# Redesigning an antibody interface against a DUF4375 protein

The target is a DUF4375 domain-containing protein from Lachnospiraceae. Its site is a largely helical surface where hydrophobic side chains lie among polar and charged ones.

Target sequence: MEFEQDYIMRMIKSIVSFFIKLITGKSDTVYELPSDGIYTPCDDIFARILSLANGGKINEAENLLYANVEPDSKDYLLMGLTFYSHINEYTDNFLSDHNYSRQEIQDGIIAFTKEFTIDEMNCLSLYQTLEEML

Starting antibody Fv: VH: QVQLVQSGAEVKKPGSSVKVSCKASGGLFDYKFYNWVRQAPGQGLEWMGGILPVFDIINYAQKFQGRVTITADKSTSTAYMELSSLRSEDTAVYYCARAESDDLLKVFALDVWGQGTTVTVSS VL: QSVLTQPPSASGTPGQRVTISCSGSSSNIGGNDVNWYQQLPGTAPKLLIYDNDERPSGVPDRFSGSKSGTSASLAISGLQSEDEADYYCAAADGNPVTLVFGGGIKLTVL

Predicted starting complex, target first:
């Protein structure tokens, strides 16, 4: 149980780094709010979802993230990947106390990345099945 | 002690298809990136594509796009590569390979290799 | 037509130091780590160097790797007859899930 959750946490870190490298060329890029306080709509969403999640409203934060997806926006994708990285640092107890789980972070990243149509991701086949090829 | 065991040699006619299997042992099959690399007689190594089963992430080399299908069966810990519309130049040894590392940015440090599967396409 | 360029052959005598080159571009070697493989006749390739200059367990320290700009090198010091093999460089190209190999270099030990 503890080893399984630790492994899932490491896999989530790895897949986030993979997608960040794919879209930015650097594996350690993070989305940051501007220091001058002049927020874009994407900045506003990021600030809101971080506030919701830190307050324990993790599902509400995730729903807000999905509701505002811009499929051709690399900045939105980077912002959402940064959000998942942030909540992956929560303890298992904090996640479960707030009706969430480590597994839901993994499932969330999978579903979230599939919402995007970005040129850098054209080399990937994220939902390829044998049925689609027949 | 991870091992990749591939299916046996195949002799095929032009225009047909071949499906090579690669059975993994040692656990964590879903979380490794399985690569397919071929080598024609007297030629160099050529990457064909790979799969990460947990996320259904599949990537193909552009040369093989449209002819190669890479799949995985999580219940049997087995990866597959199918090459269709075979030609004589597809005669090669086909390898599956992966990294031991669970870092997805190091999937190409291929330290675990299958024994290879010889596919002969004779006209 | 390999994306990464290697000379087709090299030779040396026992005890010599041999350097094997690999040329690429900004989309592969310039932005990504280089791995090296040794292949003995009739066998699968063996990882010899990873992350430009790291040796897997069991690889002698007379094998060393380096990278500068869009080029990489494998050096073999104290050349031995069992070092006669094919050597391949490899790197990701463009994105982290696309791999390219060099054309390979046949090393002969005289």
């Amino acid at each position: 149980m503890e080893f399984e959750q630790d492994y899932i946490m490491r896999m989530i870190k790895s897949i986030v780094s993979f997608f960040i490298k794919l879209i930015t060329g650097k594996s350690d890029t993070v989305y940051e709010l501007p220091s001058d306080g002049i927020y874009t709509p994407c900045d506003d969403i990021f600030a809101r979802i971080l506030s919701l999640a830190n307050g324990g409203k993790i599902n509400e934060a995730e729903n807000l993230l999905y509701a505002n997806v811009e499929p051709d926006s690399k900045d939105y994708l980077l912002m959402g990947l940064t959000f998942y990285s942030h909540i992956n640092e929560y303890t298992d107890n904090f996640l479960s106390d707030h009706n969430y789980s480590r597994q839901e972070i993994q499932d969330g990243i999978i579903a979230f990345t599939k919402e995007f149509t970005i040129d850098e991701m054209n080399c990937l086949s994220l939902y390829q099945t044998l049925e689609e090829m027949l | 002690q991870v091992q990749l065991v591939q299916s046996g040699a195949e002799v095929k006619k032009p225009g047909s298809s071949v499906k090579v299997s690669c059975k993994a042992s040692g656990g964590l099959f879903d979380y490794k990136f399985y690569n397919w690399v071929r080598q024609a007689p007297g030629q160099g190594l050529e990457w064909m594509g790979g799969i990460l089963p947990v996320f259904d992430i599949i990537n193909y080399a552009q040369k093989f796009q449209g002819r190669v299908t890479i799949t995985a069966d999580k219940s049997t810990s087995t990866a597959y590569m199918e090459l269709s519309s075979l030609r004589s130049e597809d005669t090669a040894v086909y390898y599956c390979a992966r990294a031991e590392s669970d870092d997805l940015l190091k999937v190409f440090a291929l330290d675990v290799w299958g024994q290879g599967t010889t596919v002969t396409v004779s006209s | 037509q390999s994306v990464l360029t290697q000379p087709p052959s090299a030779s040396g005598t026992p005890g010599q130091r041999v350097t094997i080159s690999c040329s690429g571009s900004s989309s592969n070697i310039g932005g990504n780590d280089v791995n090296w493989y040794q292949q003995l006749p009739g066998t699968a390739p063996k990882l010899l160097i990873y992350d430009n200059d790291e040796r897997p367990s069991g690889v002698p320290d007379r094998f060393s790797g380096s990278k500068s700009g869009t080029s990489a090198s494998l050096a073999i010091s104290g050349l031995q007859s069992e070092d006669e093999a094919d050597y391949y460089c490899a790197a990701a190209d463009g994105n982290p899930v696309t791999l390219v190999f060099g054309g390979g270099i046949k090393l002969t030990v005289l």

Every structure here is modeled, and every binding outcome is a prediction rather than a measurement. Numbering runs sequentially along each chain. Binder residues are marked heavy or light, and all others belong to the target.

At the start, heavy Leu28 and Tyr31 in CDR-H1 meet target Tyr7, and heavy Phe55 in CDR-H2 rests on Ile15, Gln106 and Ile110. In CDR-H3, heavy Asp102 forms a salt bridge with target Arg10, while heavy Leu104 and Leu105 follow the helix from Met11 to Lys21. CDR-L3 covers Phe18, Lys21 and Leu22.

## 1. Heavy Y31W + K106S + F108L

Heavy Tyr31 lies against target Tyr7 and Met11, while heavy Lys106 and Phe108 in CDR-H3 make no stable contact. In the prediction, these edits appear to impair binding severely. No reliable complex emerges to show why, and the starting design stays.

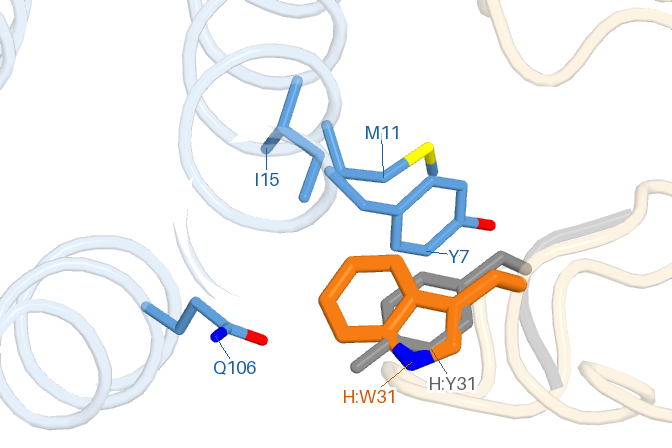
Heavy Y31W, with the old side chain in gray, the new in orange, and target Tyr7, Met11, Ile15 and Gln106 in blue. In every panel, a dashed line is a polar contact in that particular model; only those that persist from model to model count as bonds in the text.

## 2. Heavy Y31W + P53L + light A92P

The same edit at heavy Tyr31 now accompanies changes to heavy Pro53 in CDR-H2 and light Ala92 in CDR-L3, neither a steady contact. This combination seems to help predicted binding, and it becomes the best design so far.

The binder shifts, and heavy Trp31 spans target Met11, Ile15, Gln106 and Ile110. Heavy Leu52 reaches Phe18, and target Lys114 gains a backbone hydrogen bond with heavy Val54 and a salt bridge with heavy Asp56. The Arg10 salt bridge is among the contacts lost. The broad indole plausibly bridges the helices better than tyrosine, although the proline edits may contribute by reshaping their loops.

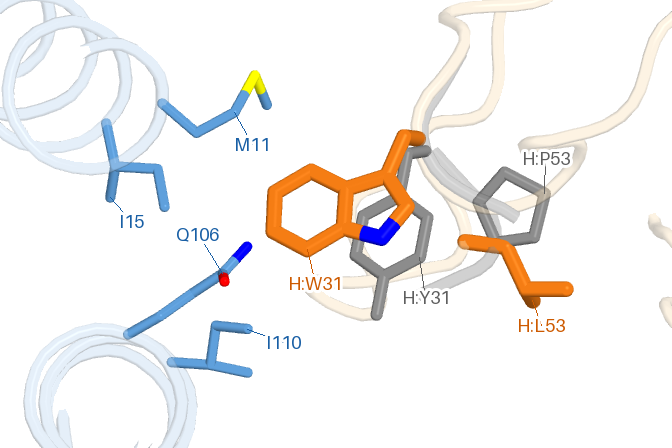
Heavy Y31W + P53L with target Met11, Ile15, Gln106 and Ile110, the old binder overlaid on the new pose.

## 3. Heavy L104R + light N95L

Heavy Leu104 contacts target Ile15 and Phe18 and has a backbone hydrogen bond to Ser14. Light Asn95 in CDR-L3 grazes Leu22. Against the best design so far, this variant is predicted to bind far more weakly. Its placement is uncertain, but burying a charged arginine among hydrophobic residues is probably costly.

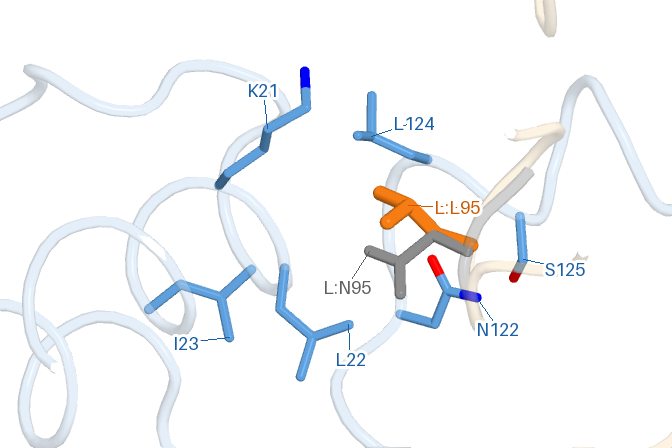
Light N95L, overlaid on the earlier pose, near target Lys21, Leu22 and Leu124.

## 4. Heavy D56R + D102A + L105F

Heavy Asp56 pairs with target Lys114, heavy Asp102 hydrogen-bonds to Tyr7, and heavy Leu105 touches Ser17, Lys21 and Ser27. Were the binder to take on these edits, the expected result would be a large loss of binding. There is no dependable structure, but arginine may repel Lys114, and alanine cannot form a side-chain hydrogen bond.

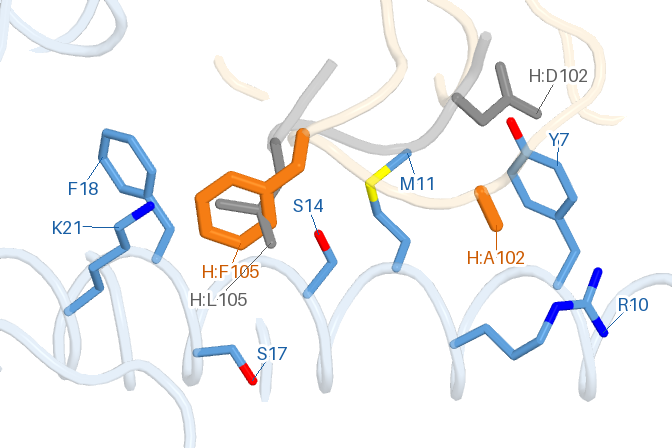
Heavy D102A + L105F beside target Tyr7, Arg10, Ser17 and Lys21.

## 5. Heavy W31I + light D93S

Heavy Trp31 bridges the target helices, while light Asp93 in CDR-L3 has no regular partner. Relative to the best design so far, predicted binding deteriorates sharply. The binder sits differently, with heavy Ile31 keeping Met11 and Ile15 but missing Gln106 and Ile110. Isoleucine seems too small to span this patch.

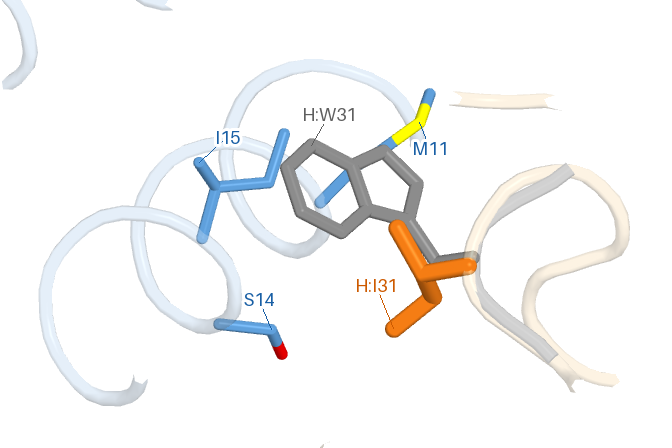
Heavy W31I with target Met11, Ser14 and Ile15, the old binder overlaid on the new pose.

## 6. Heavy F55W + L104Y

Heavy Phe55 nestles against target Ile15, Phe19 and Ile110, and heavy Leu104 against Ile15 and Phe18. Enlarging both appears to impair modeled binding greatly.

Heavy Trp55 adds a hydrogen bond to Thr113, and heavy Tyr104 retains the leucine's partners. However, the binder moves, parting heavy Trp31 from Ile15 and breaking the Lys114 salt bridge. The added bulk may gain local contacts at the expense of the wider fit.

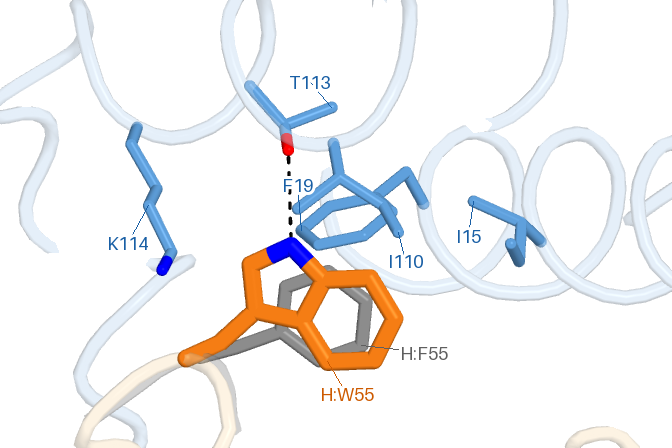
Heavy F55W with target Ile15, Phe19, Thr113 and Lys114, the old binder overlaid on the new pose.

## 7. Heavy V54T + F55I

Both CDR-H2 residues touch target Ile110, and heavy Phe55 also meets Ile15 and Phe19. The pair of edits seems to hurt predicted binding. Heavy Thr54 only brushes Ile15 and Ile110, heavy Ile55 trades Ile15 for Phe18, and heavy Trp31 loses Ile110. A smaller, more polar loop tip probably covers this hydrophobic patch less well.

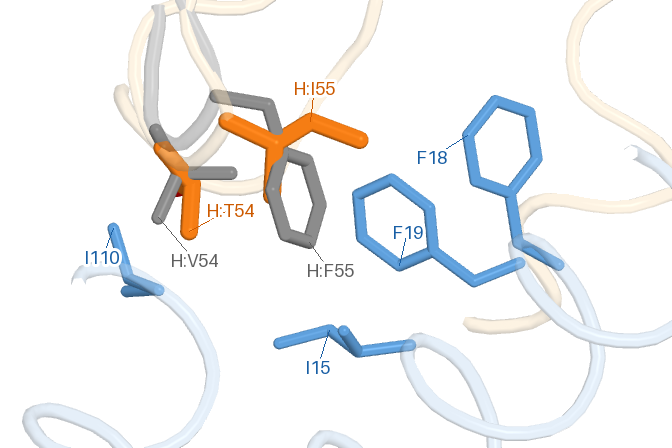
Heavy V54T + F55I with target Ile15, Phe18, Phe19 and Ile110, the old binder overlaid on the new pose.

## 8. Heavy D102I + L104Y

Heavy Asp102 hydrogen-bonds to target Tyr7, and heavy Leu104 lies over Ile15 and Phe18. Compared with the best design so far, the variant is computed to bind much more weakly.

Heavy Ile102 touches Tyr7 and Met11 but cannot keep the Tyr7 bond. Heavy Tyr104 loses that position's backbone bond to Ser14, and heavy Asp103 also lets go of Ser14. A new backbone bond from heavy Ile102 to Ser14 apparently fails to compensate.

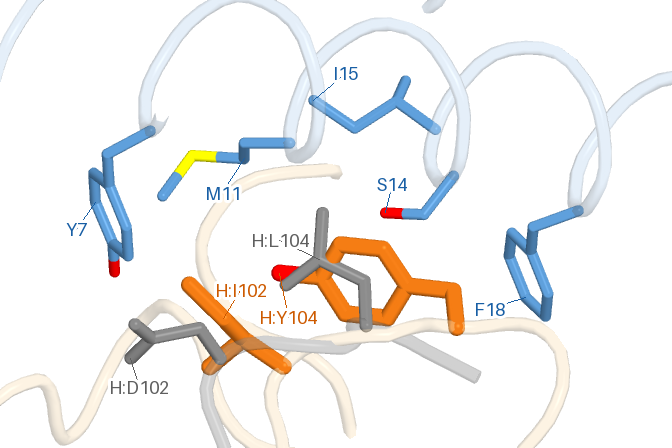
Heavy D102I + L104Y beside target Tyr7, Met11, Ser14, Ile15 and Phe18.

## 9. Heavy D102Y + D103S + light S26V

Heavy Asp102 and Asp103 hydrogen-bond to target Tyr7 and Ser14 respectively, while light Ser26 in CDR-L1 has no lasting contact. Adopting these edits would bring a steep loss of predicted binding. The model finds no convincing arrangement, perhaps because both polar attachments change at once.

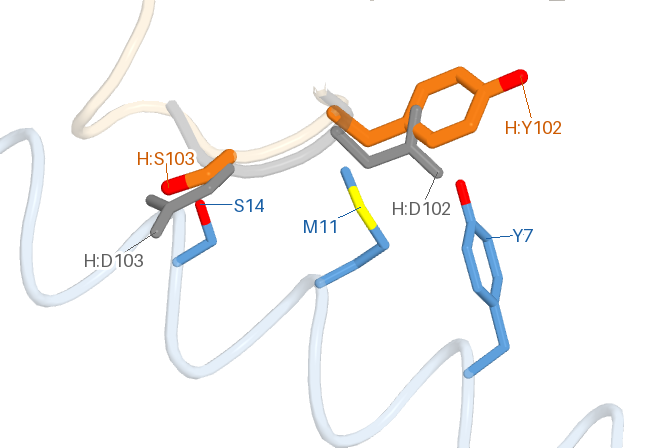
Heavy D102Y + D103S, overlaid on the earlier pose, with target Tyr7, Met11 and Ser14.

## 10. Heavy F55H + L104I

Heavy Phe55 and Leu104 converge on target Ile15 from different loops. Relative to the best design so far, computed binding falls drastically. The pose is unresolved, but histidine may be too polar for this patch, and isoleucine, which branches nearer the backbone, may not fit as leucine does.

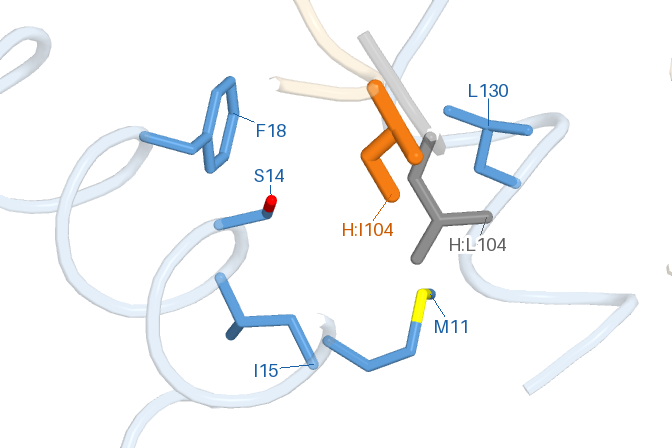
Heavy L104I near target Met11, Ser14, Ile15 and Phe18.

## 11. Heavy D102E + V107L

Heavy Asp102 engages target Tyr7, whereas heavy Val107, also in CDR-H3, makes no consistent contact. Lengthening each by one carbon appears to improve predicted binding, and the variant becomes the best design so far.

Heavy Glu102 keeps the Tyr7 hydrogen bond, and heavy Leu107 reaches Phe18. As the binder shifts, light Asn95 settles on Leu22, and light Pro96 on Phe18 and Leu22. Fuller burial of these target residues is a likely reason, though neither edit is tested alone.

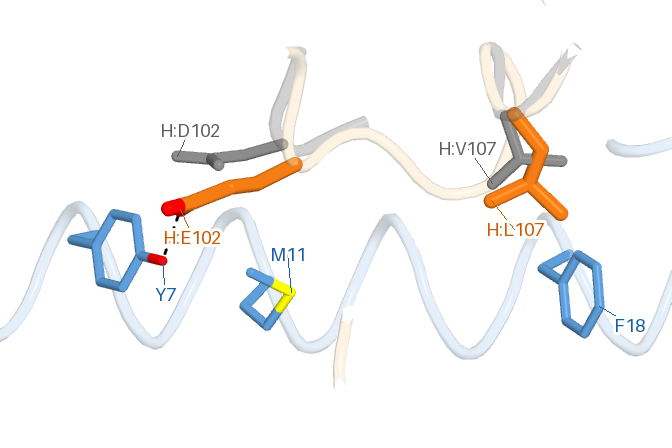
Heavy D102E + V107L with target Tyr7, Met11 and Phe18.

## 12. Heavy L52I + L107D

Heavy Leu52 in CDR-H2 skims target Phe18, and heavy Leu107 rests against it. These edits seem to hurt predicted binding badly. No trustworthy complex results, but a carboxylate beside the phenyl ring would presumably shed water without gaining a polar partner.

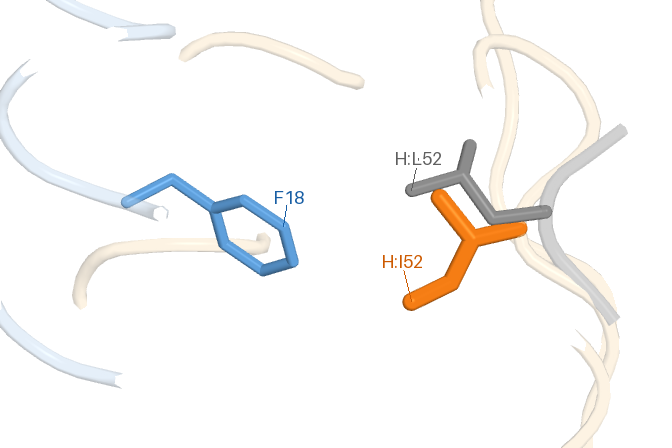
Heavy L52I, overlaid on the earlier pose, beside target Phe18.

## 13. Heavy L28S + light S26H + D93E

Heavy Leu28 has only marginal contact with target Tyr7, and light Ser26 and Asp93 have no steady partners. Against the best design so far, the variant is expected to bind more weakly. None of the new residues holds the target, and light Asn95 and Pro96 lose their packing around Phe18 and Leu22. The effect may be indirect, through the positioning of CDR-L3.

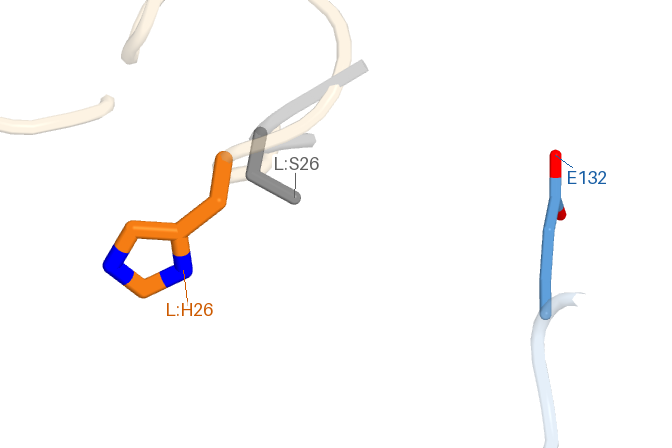
Light S26H with target Glu132.

## 14. Heavy D56I + L107Y

Heavy Asp56 now just reaches target Lys114, while heavy Leu107 covers Phe18. Were the binder to accept both edits, the modeled result would be a major loss of binding.

Heavy Ile56 finds Leu130 and heavy Tyr107 stays on Phe18, but heavy Val54 leaves Ile110, and heavy Glu102 exchanges its Tyr7 hydrogen bond for links to Arg10 and Ser14. The larger ring or the missing charge may push the binder into a poorer position.

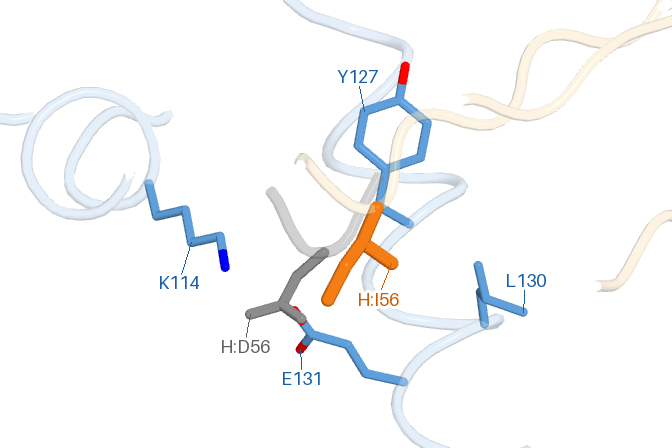
Heavy D56I near target Lys114, Tyr127 and Leu130.

## 15. Heavy W31F + E102D + light D93E

Heavy Trp31 spans the helices, heavy Glu102 bonds to target Tyr7, and light Asp93 makes no firm contact. Relative to the best design so far, predicted binding deteriorates. Heavy Phe31 retains only Met11 and Ile110, heavy Asp102 lacks the Tyr7 bond here, and light Gly31 and Asn32 lose their hydrogen bonds to Lys21. The smaller ring's reduced reach probably contributes.

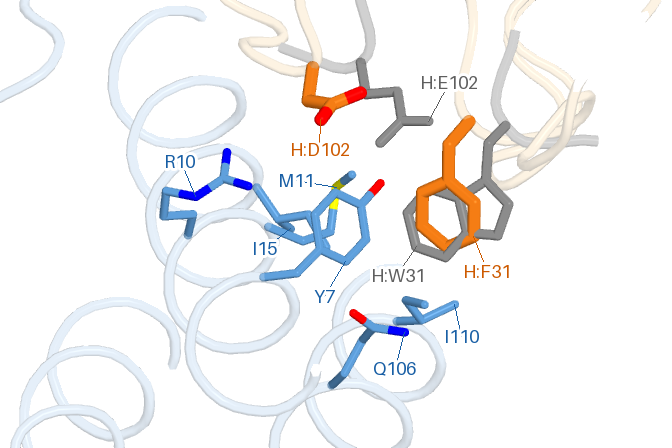
Heavy W31F + E102D with target Tyr7, Met11, Ile15, Gln106 and Ile110.

## 16. Heavy L104M + light S27H

Heavy Leu104 sits on target Ile15 and Phe18, and light Ser27 in CDR-L1 hydrogen-bonds to Glu132. The edits appear to have essentially no effect on predicted binding and are not carried forward. Heavy Met104 preserves the packing and the Ser14 backbone bond, suggesting that flexible, nonpolar methionine can imitate leucine. The Glu132 bond disappears and may be dispensable.

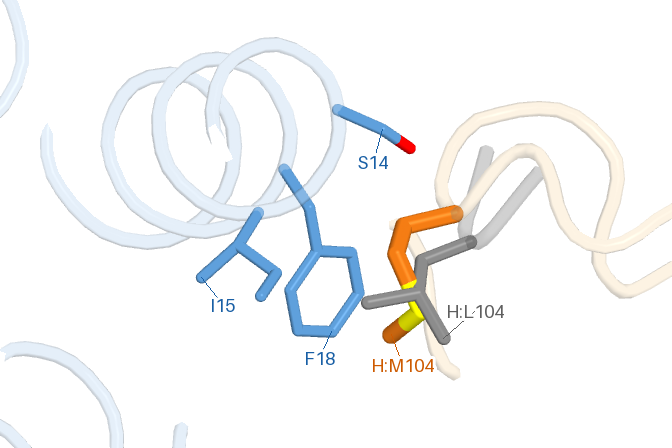
Heavy L104M beside target Ser14, Ile15 and Phe18.

## 17. Heavy W31F + D56Y

Heavy Trp31 contacts target Met11, Ile15, Gln106 and Ile110, and heavy Asp56 lies at the edge of Lys114. This pairing seems to hurt computed binding greatly. Heavy Phe31 keeps only Met11 and Gln106, heavy Tyr56 leans on Lys114 and Tyr127, and hydrogen bonds to Tyr7 and Lys21 vanish. The new packing apparently cannot replace the indole's coverage and the complementary charge.

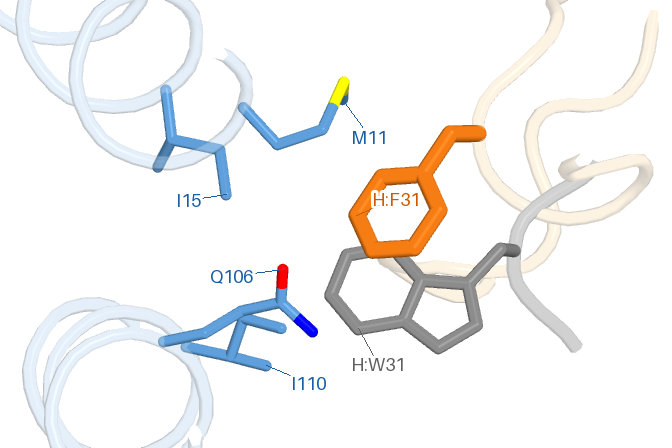
Heavy W31F with target Met11, Ile15, Gln106 and Ile110.

## What the target wants from a binder

The best design overall is variant 11, which carries heavy Y31W + P53L + D102E + V107L and light A92P. It is predicted to bind far better than the start, and its interface is modeled with confidence.

Final sequence: VH: QVQLVQSGAEVKKPGSSVKVSCKASGGLFDWKFYNWVRQAPGQGLEWMGGILLVFDIINYAQKFQGRVTITADKSTSTAYMELSSLRSEDTAVYYCARAESEDLLKLFALDVWGQGTTVTVSS VL: QSVLTQPPSASGTPGQRVTISCSGSSSNIGGNDVNWYQQLPGTAPKLLIYDNDERPSGVPDRFSGSKSGTSASLAISGLQSEDEADYYCAAPDGNPVTLVFGGGIKLTVL

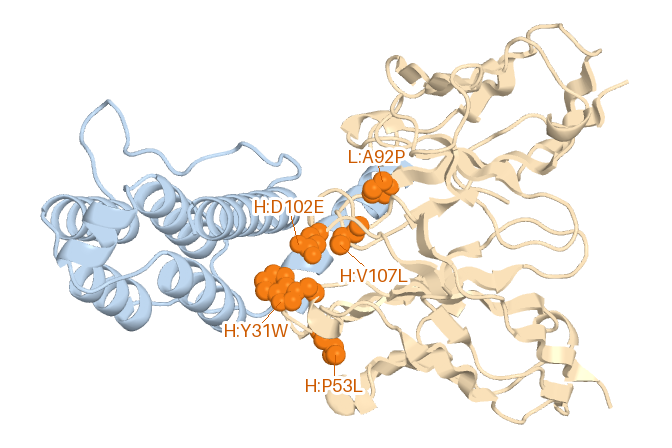
The final complex, with the target pale blue, the binder pale orange and side chains that differ from the start as orange spheres.

The predictions favor close hydrophobic coverage of target Met11, Ile15, Phe18, Phe19 and Ile110, although the grouped edits make each positional preference an inference. That coverage comes from a broad tryptophan at heavy 31, valine and phenylalanine at heavy 54 and 55, leucine or methionine at heavy 104, and leucine at heavy 107. Light Asn95, Pro96 and Val97 extend it across target Phe18 and Leu22.

Around this core, the predictions favor polar partners: acidic residues at heavy 102 and 103 for target Tyr7 and Ser14, aspartate at heavy 56 near Lys114, and hydrogen bonds from light Gly31 and Asn32 to Lys21. They disfavor shrinking heavy 31, replacing heavy Phe55 or Asp56, and placing a charge or a bulky tyrosine at heavy 104 or 107. A new contact is expected to help only when the rest of the interface stays well seated.